# Reading the interface between a minibinder and a hemin receptor

The target is a hemin receptor from unclassified Betaproteobacteria, and the sequence used here may be just one domain of it. Its binding site is a mostly helical surface that mixes nonpolar side chains with polar and charged ones.

Target sequence: MTPEQIDLVQRTWRAVLPVGDTAAELFYGKLFSLDPEVRRLFKNDMVDQGRNLTAMISVAVGALAKPERIRLAVRQLGERHAAYGVERRHFELVGVALIWTLEKCLGEAFTPDVKDAWRATYVFLTEAMLIGA

The starting design is a 93-residue helical minibinder that cannot be placed on the target with confidence.

Starting sequence: MDEYDKLYDEFKKTNKTLFKKAKEQLKSLKKSYKKKNDDDDDDDEDDELYDNKLDKLLKLFELFEKFDDDDDDDEADDILDEIIELIFQFFVI

Co-folded model of the target and the binder:
Amino acid sequence: MTPEQIDLVQRTWRAVLPVGDTAAELFYGKLFSLDPEVRRLFKNDMVDQGRNLTAMISVAVGALAKPERIRLAVRQLGERHAAYGVERRHFELVGVALIWTLEKCLGEAFTPDVKDAWRATYVFLTEAMLIGA
Amino acid sequence: MDEYDKLYDEFKKTNKTLFKKAKEQLKSLKKSYKKKNDDDDDDDEDDELYDNKLDKLLKLFELFEKFDDDDDDDEADDILDEIIELIFQFFVI
Repeated sequence: MTPEQIDLVQRTWRAVLPVGDTAAELFYGKLFSLDPEVRRLFKNDMVDQGRNLTAMISVAVGALAKPERIRLAVRQLGERHAAYGVERRHFELVGVALIWTLEKCLGEAFTPDVKDAWRATYVFLTEAMLIGA
Repeated sequence: MDEYDKLYDEFKKTNKTLFKKAKEQLKSLKKSYKKKNDDDDDDDEDDELYDNKLDKLLKLFELFEKFDDDDDDDEADDILDEIIELIFQFFVI
């Protein structure tokens, strides 16, 4: 990822945070629309799950400038998801739902450059999660 | 390297907003979790461990907020590393 891409991701995430509960609702609604059976992988109340998600994204986005700090933790997260039966195809669905949600929340601010920056972020995180699997 | 340092400095100015919001979300989770535990008597040991991790995470956010934005301290970096480790433990399907 380039420094410009990191800046775009951090600024656009700050713009989404005031509506973080709505963004999480949109994300899980889209995700379950793409594959209803994915819902069985989630045990938490969906409001709590959404707050967990937005907190995690905020920390991950904040740490993008120093990616070494998140690499081990993200790898361990990926190992736990594999133990729960999460597969590569599920990460693809999550990526589609995430990009769709950001587009809905950001509207005209979701330019092609912003979209590309978020795709690069998601690829970085998913590759870190899958290393050593 | 200088570009990453500039971005990190800019992020320090806005980190308080991101981490303050994350802290608020986690406080809401703690309140919801304690209400459920008061009504539920099973798996007390697992519930206590989860609540202890959440308390530790909230304490770490409070400690991180105390560092100066211009401070490039290894202690602040160590606290950030612990925050990262613990918050990914709460991302549960």

All structures and outcomes here are predictions, with no binding measurements behind them. Each variant is built on and compared with the best design so far, called the reference. Mutations always refer to the binder.

## 1. T14R

T14R, in helix 1, is predicted to be neutral. Arginine offers more reach than threonine and a positive charge, but neither design has a reliable pose, so there are no contacts to compare. The starting design remains the reference.

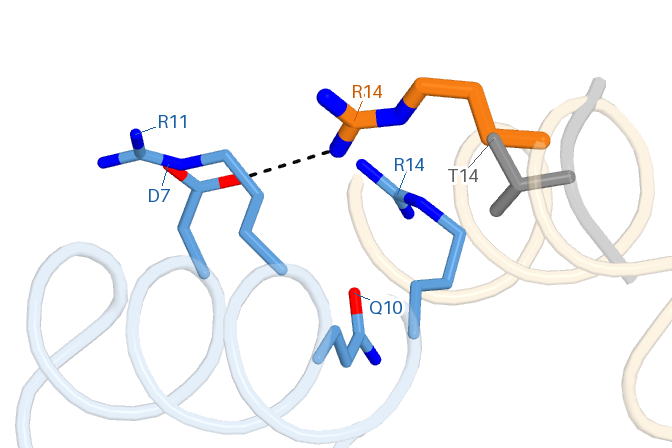
T14R, with the old side chain in gray, the new one in orange, and target D7, Q10, R11 and R14 in blue. Each close-up shows one of several predicted models, with close polar atoms joined by dashes; the text follows the consensus of the predictions, so the two can differ.

## 2. I93E

With I93E, the design ranks lower, and the mutation is dropped. It replaces a hydrophobic side chain with an acid at the end of the C-terminal loop. The placement is uncertain before and after, so contacts cannot explain the loss.

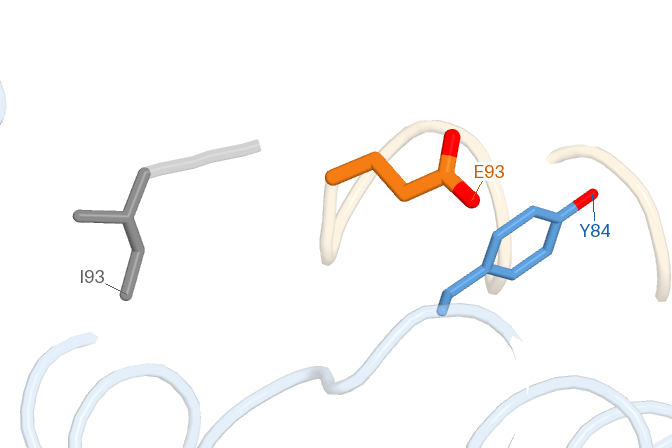
I93E and target Y84, with the old binder laid onto the new pose.

## 3. S28D

S28D leaves the ranking about where it was and is not kept. Exchanging this helix 1 serine for a negatively charged aspartate still yields no trustworthy binding mode.

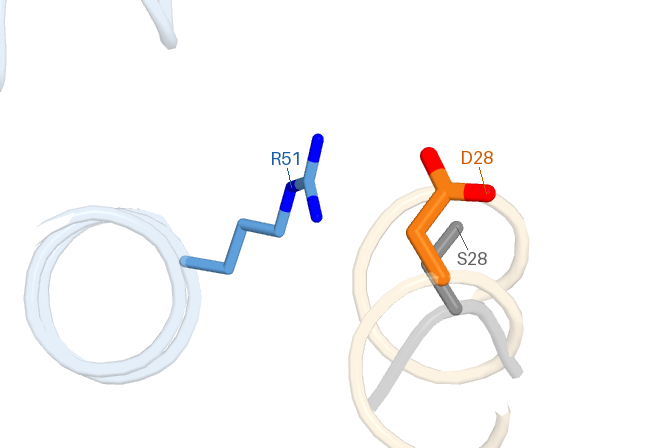
S28D shown with target R51.

## 4. S28K+F91A

S28K+F91A is predicted to be beneficial and becomes the reference. The binder now takes a defined position, with K28 in helix 1 lying against target R51 and A91 in the terminal loop against target M56.

Lysine and arginine are both positive, so their contact presumably uses the hydrocarbon parts of the side chains. Alanine may fit beside the methionine where phenylalanine is too bulky. Because the mutations arrive together, neither can take the credit alone.

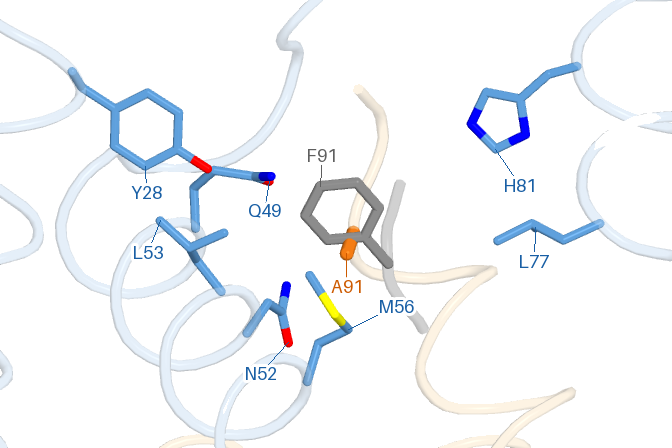
F91A among target Y28, Q49, N52, L53, M56, L77 and H81.

## 5. N15Q

The N15Q variant is expected to be a stronger binder and is carried forward. In helix 1, the old asparagine hydrogen-bonds to target Q10 and to the backbone of target G62. Glutamine gives up the Q10 bond but still rests on G62 and bonds to its backbone. Nearby, binder T14 takes over from T17 in touching target R14.

Glycine leaves its backbone accessible, and the longer amide may reach it more comfortably. The contacts alone do not make the gain obvious.

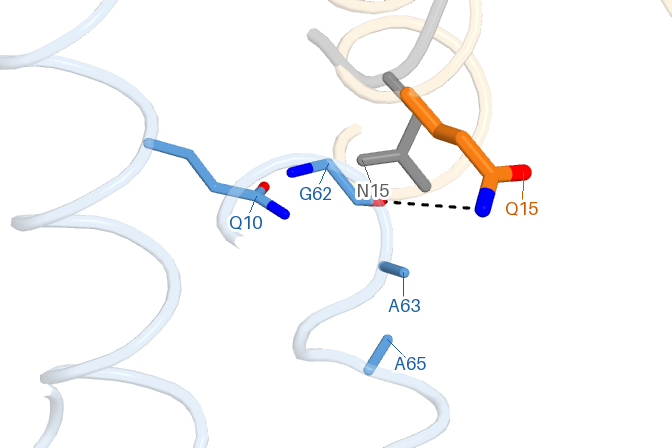
N15Q with target Q10, G62, A63 and A65.

## 6. L26I+K36N+F90Y

L26I+K36N+F90Y is predicted to be neutral, so the reference stands. In helix 1, isoleucine preserves leucine's contact with target A55, while N36 loses the lysine's salt bridges to target D45 and D48. In helix 3, Y90 keeps a backbone hydrogen bond to target N52 but no longer nestles against it.

Elsewhere, binder Q89 gains a backbone hydrogen bond to target R80, and binder Q15 loses its bond to target G62. These changes may offset each other, or each may matter little.

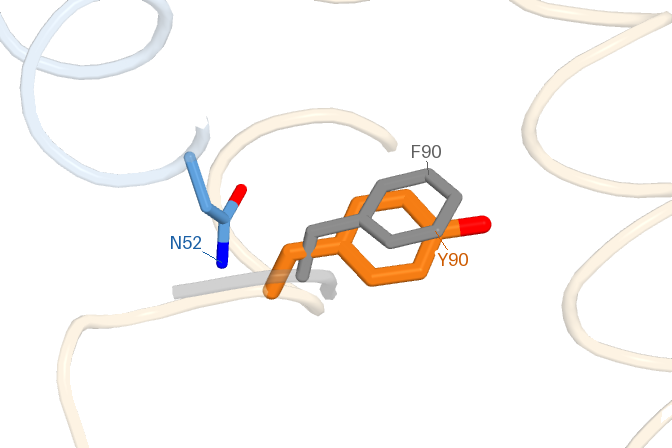
F90Y beside target N52.

## 7. L18F

L18F ranks about level with the reference and is set aside. The helix 1 leucine already sits among target W13, R14, S58, V61 and G62, and phenylalanine extends that reach to Q10 and L17. Binder T14 also switches from packing to hydrogen bonding with target R14. Leucine seems to fill this patch well enough, and touching more residues need not improve a design.

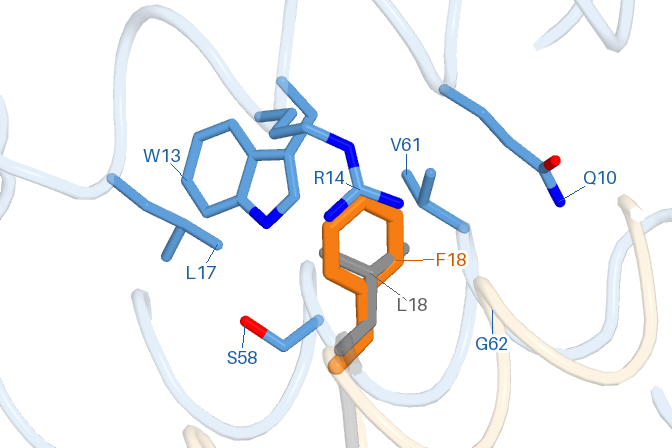
L18F with target Q10, W13, R14, L17, S58, V61 and G62.

## 8. T14R

Tried on the current reference, T14R ranks higher and is kept. Threonine touches target Q10 and R14. Arginine retains those contacts, reaches target R11 and forms a salt bridge with target D7. Binder Y8 also meets target P3, while binder L18 loses target W13.

The salt bridge and extra packing plausibly outweigh repulsion from target R11 and R14. The same mutation is neutral in variant 1, which suggests that it helps only once the binder has a settled pose.

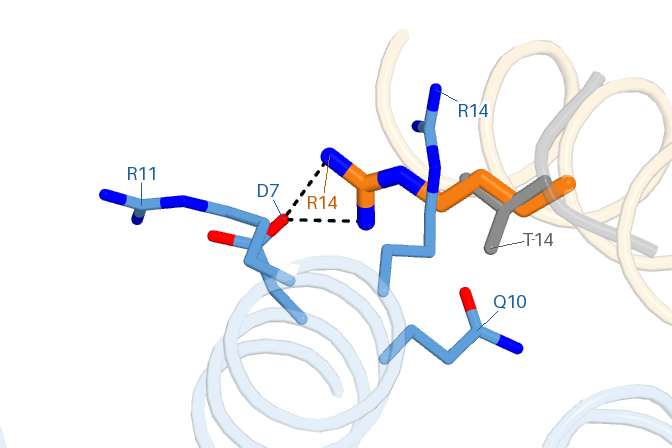
T14R alongside target D7, Q10, R11 and R14.

## 9. L18M+K36Y+I93L

The combination L18M+K36Y+I93L is predicted to be deleterious and is discarded. Methionine at 18 gains target Q10 and W13 but loses V61. Tyrosine at 36 forfeits the salt bridge to target D48 and finds no lasting partner. Residue 93 only grazes the target in either form.

New contacts from binder F11 and R14 to target Q10, and from binder L80 to target K66, do not rescue the variant. The lost bridge is a tempting explanation, but variant 6 also loses it without a net penalty, so the cause remains open.

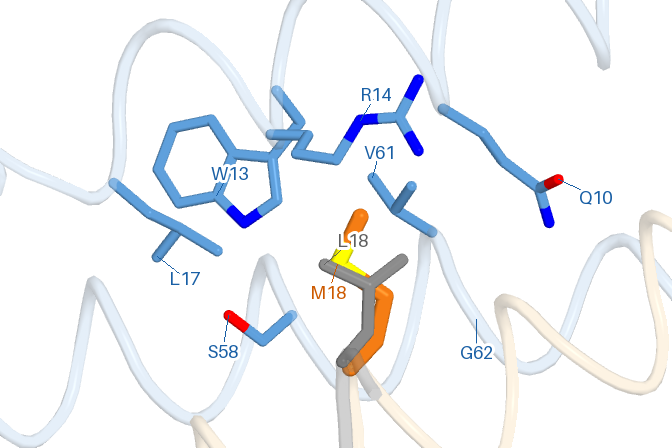
L18M amid target Q10, W13, R14, L17, S58, V61 and G62.

## 10. Y4E+R14Q+D81L

Y4E+R14Q+D81L makes little difference to predicted binding, and the reference is unchanged. In helix 1, E4 loses the tyrosine's contact with target P3, and Q14 exchanges the salt bridge to target D7 for a hydrogen bond to target R14. In helix 3, L81 trades a bridge to target R69 for packing against target A73 and Q76.

Neighboring contacts shift too, including loss of the bridge from binder D77 to target K66. New packing and relief of like-charge crowding at position 14 may compensate for the missing charge pairs.

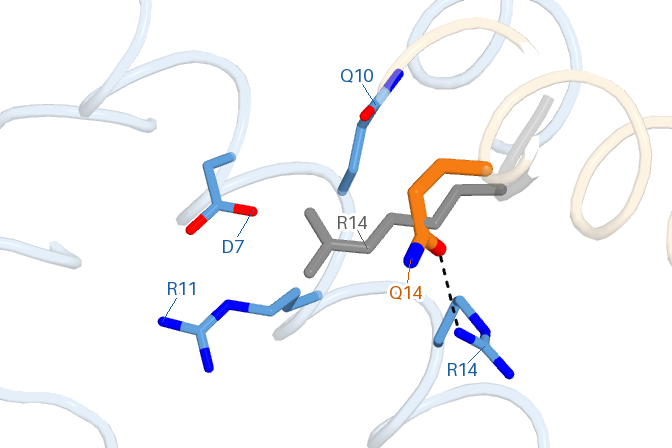
R14Q with target D7, Q10, R11 and R14.

## 11. R14G+L29N

R14G+L29N is expected to give a weaker binder and is not adopted. Glycine removes the salt bridge to target D7 and scarcely reaches the surface, and binder L7 and Y8 lose their contacts with target D7 and P3, respectively. Farther along helix 1, L29 lies across target D48, R51 and N52. Asparagine stays against D48 and R51 and hydrogen-bonds to N52 and the D48 backbone.

Such bonds may gain little, since they replace bonds to water. Both new residues are also poorer helix formers, so either could contribute to the decline.

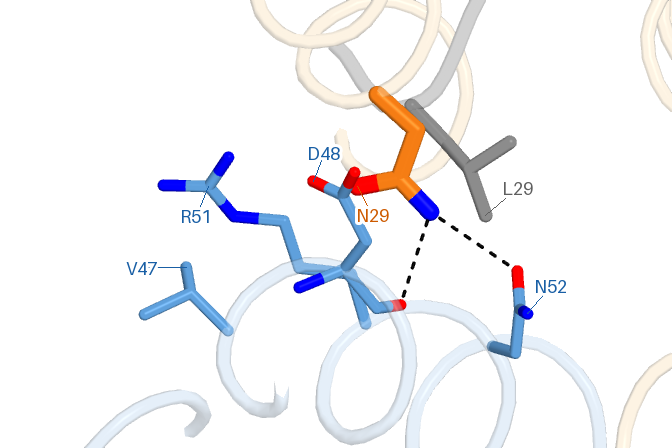
L29N near target V47, D48, R51 and N52.

## 12. Q25Y+D51L+E85K

With Q25Y+D51L+E85K, the design ranks higher and becomes the reference. In helix 1, Q25 touches only target R51. Tyrosine spreads over target L17, G20, R51 and T54 and hydrogen-bonds to the backbone of L17 and G20. Binder position 51, in helix 2, has no stable target contact before or after. In helix 3, K85 loosens the glutamate's contact with target A73, and elsewhere binder R14 stops packing against target R14.

Tyrosine offers the most visible explanation, with a ring to cover surface and a hydroxyl to meet exposed backbone. No variant isolates it, however.

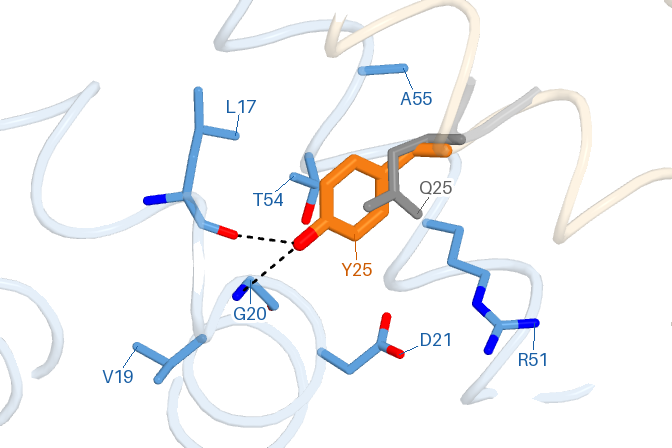
Q25Y with target L17, V19, G20, D21, R51, T54 and A55.

## 13. I93M

I93M is predicted to be neutral and is left behind. The terminal isoleucine rests against target V94 in this reference, whereas methionine only brushes target N44. The bridge from binder D77 to target K66 also disappears, suggesting that neither contact is essential.

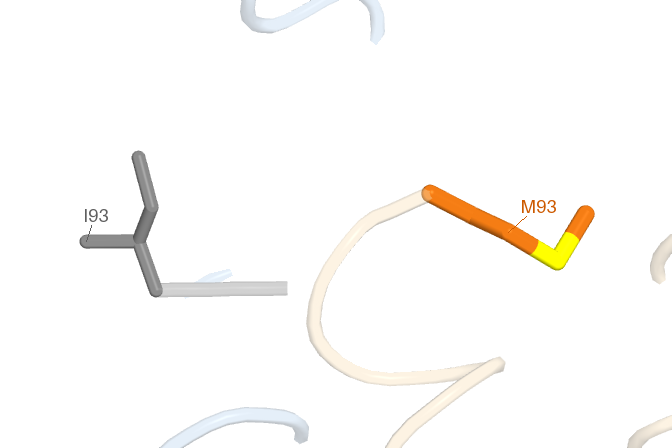
I93M, with the old binder laid onto the new pose and no target residue close enough to draw.

## 14. I87A+Q89E

I87A+Q89E ranks alongside the reference and does not replace it. In helix 3, trimming I87 to alanine keeps target V59 but gives up A55 and M56. Q89 hardly meets the target, while glutamate lies against target L77 and forms a salt bridge with R80. Binder I84 also gains target V59, and binder A91 makes a backbone hydrogen bond to target Q49. These additions may balance the lost hydrophobic packing.

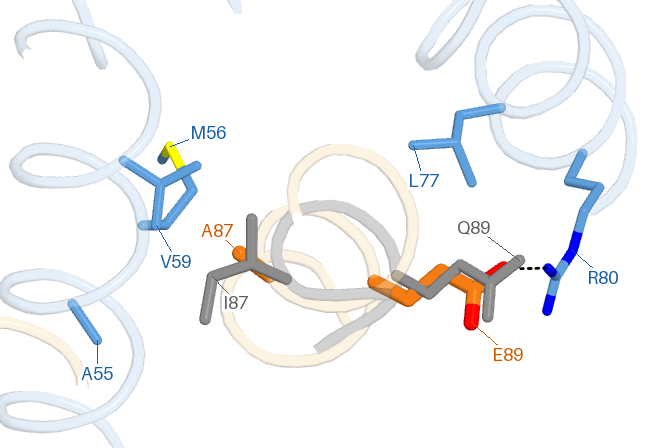
I87A+Q89E with target A55, M56, V59, L77 and R80.

## 15. F90I

The prediction for F90I is neutral, so phenylalanine stays. Its ring, at the end of helix 3, leans on target N52, whereas the isoleucine variant makes a backbone hydrogen bond there. An aromatic side chain appears unnecessary at this position.

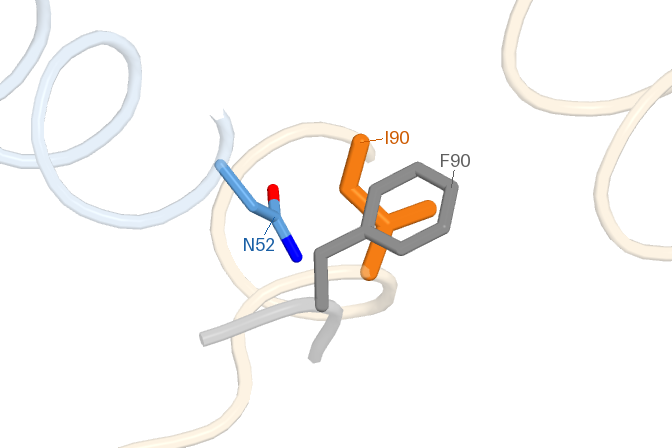
F90I next to target N52.

## 16. D40S+Q89E

D40S+Q89E is expected to bind about as well as the reference and is not retained. Loop position 40 makes no persistent target contact in either form. E89 again meets target L77 and bridges to R80, and binder K53 no longer sits near that arginine's like charge. The chemistry looks favorable, yet neither variant with this bridge improves, perhaps because water competes for the charges.

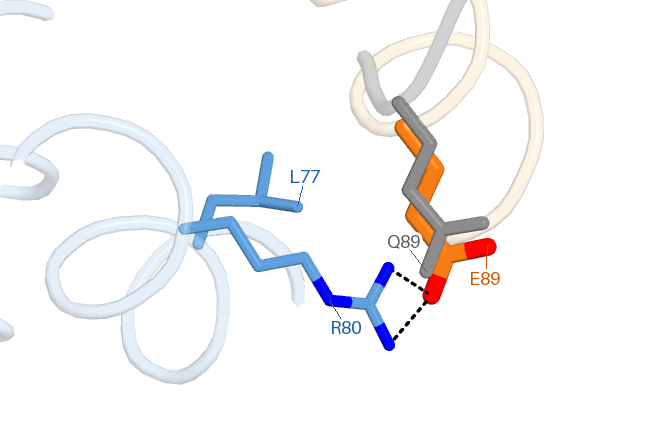
Q89E with target L77 and R80.

## 17. T17E+L57F+E75N

T17E+L57F+E75N ranks far lower and is rejected. The original residues, in helices 1, 2 and 3 respectively, have no steady contact with the target in the reference, yet the variant can no longer be placed reliably. Direct contacts do not explain this. The bulkier F57 or the altered charges might disturb the binder's own fold, but their effects cannot be separated.

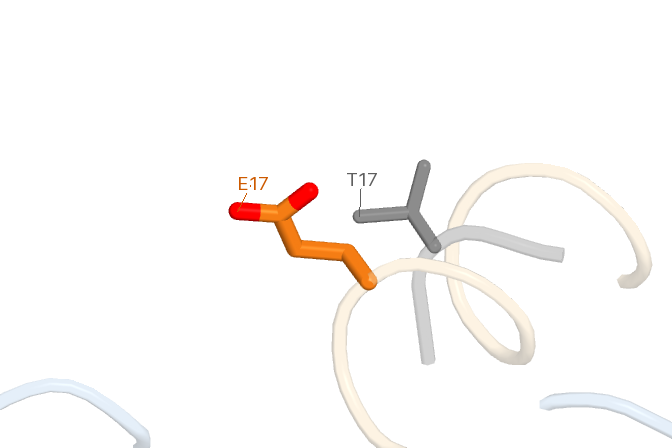
T17E, with the variant laid onto the earlier design's pose and no target residue close enough to draw.

## 18. E10K+D81L

E10K+D81L is predicted to be deleterious, leaving the reference in place. In helix 1, K10 forms a salt bridge to target D7 where glutamate has no partner. L81 abandons the bridge to target R69 and touches target A73. Despite some new packing by binder F11 and R14, binder Y4, L7 and Y25 lose contact with target P3, D7 and L17, respectively.

D81L also appears in the neutral variant 10, so it cannot simply be blamed. A shift in how helix 1 sits may contribute.

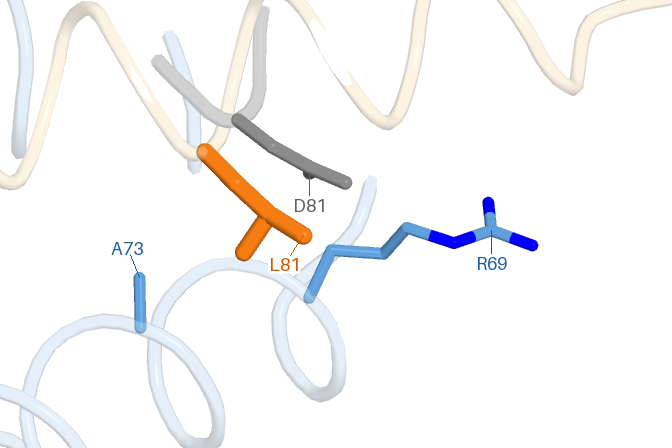
D81L with target R69 and A73.

## The resulting design

Variant 12 is the best overall. It carries T14R+N15Q+Q25Y+S28K+D51L+E85K+F91A, ranks far higher than the start and has a confidently predicted interface.

Final sequence: MDEYDKLYDEFKKRQKTLFKKAKEYLKKLKKSYKKKNDDDDDDDEDDELYLNKLDKLLKLFELFEKFDDDDDDDEADDILDEIIKLIFQFAVI

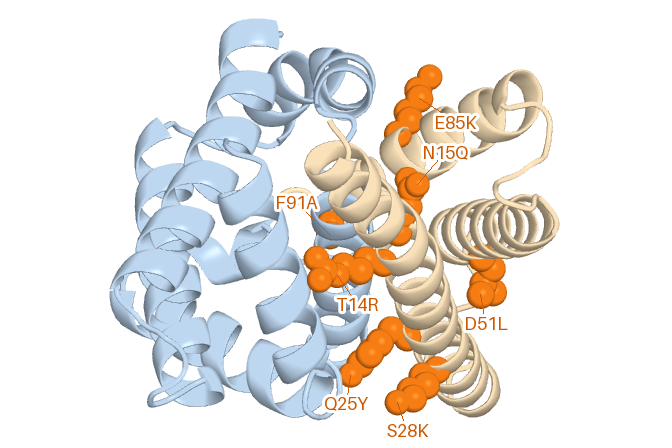
The final complex, with the target pale blue, the binder pale orange and side chains that differ from the start as orange spheres.

## What this target wants from a binder

The predictions favor an interface carried by helices 1 and 3 and the terminal loop. Along helix 1, they favor arginine at 14 near target D7 and glutamine at 15 against target G62, while leucine suffices at 18. Tyrosine at 25 against target L17 and G20, lysine at 28 beside target R51 and a small alanine at 91 against target M56 are also favored, though each is supported only as part of a combination.

In the modelled complex, binder I83, I84, I87 and F88 cover a hydrophobic patch that includes target M56, V59, I70 and L77. Complementary charges add to this, with binder K36 meeting target D45 and D48, and binder D77 and D81 meeting target R69. Several of these positions are never varied, and some salt bridges can be traded without a net loss.

The predictions give no reason to enlarge position 18 or add an acid at 89. They argue against putting glycine at 14 together with asparagine at 29, and against assuming that extra contacts will help. Positions away from the interface also need care, since the largest predicted loss comes from changing residues with no steady target contact.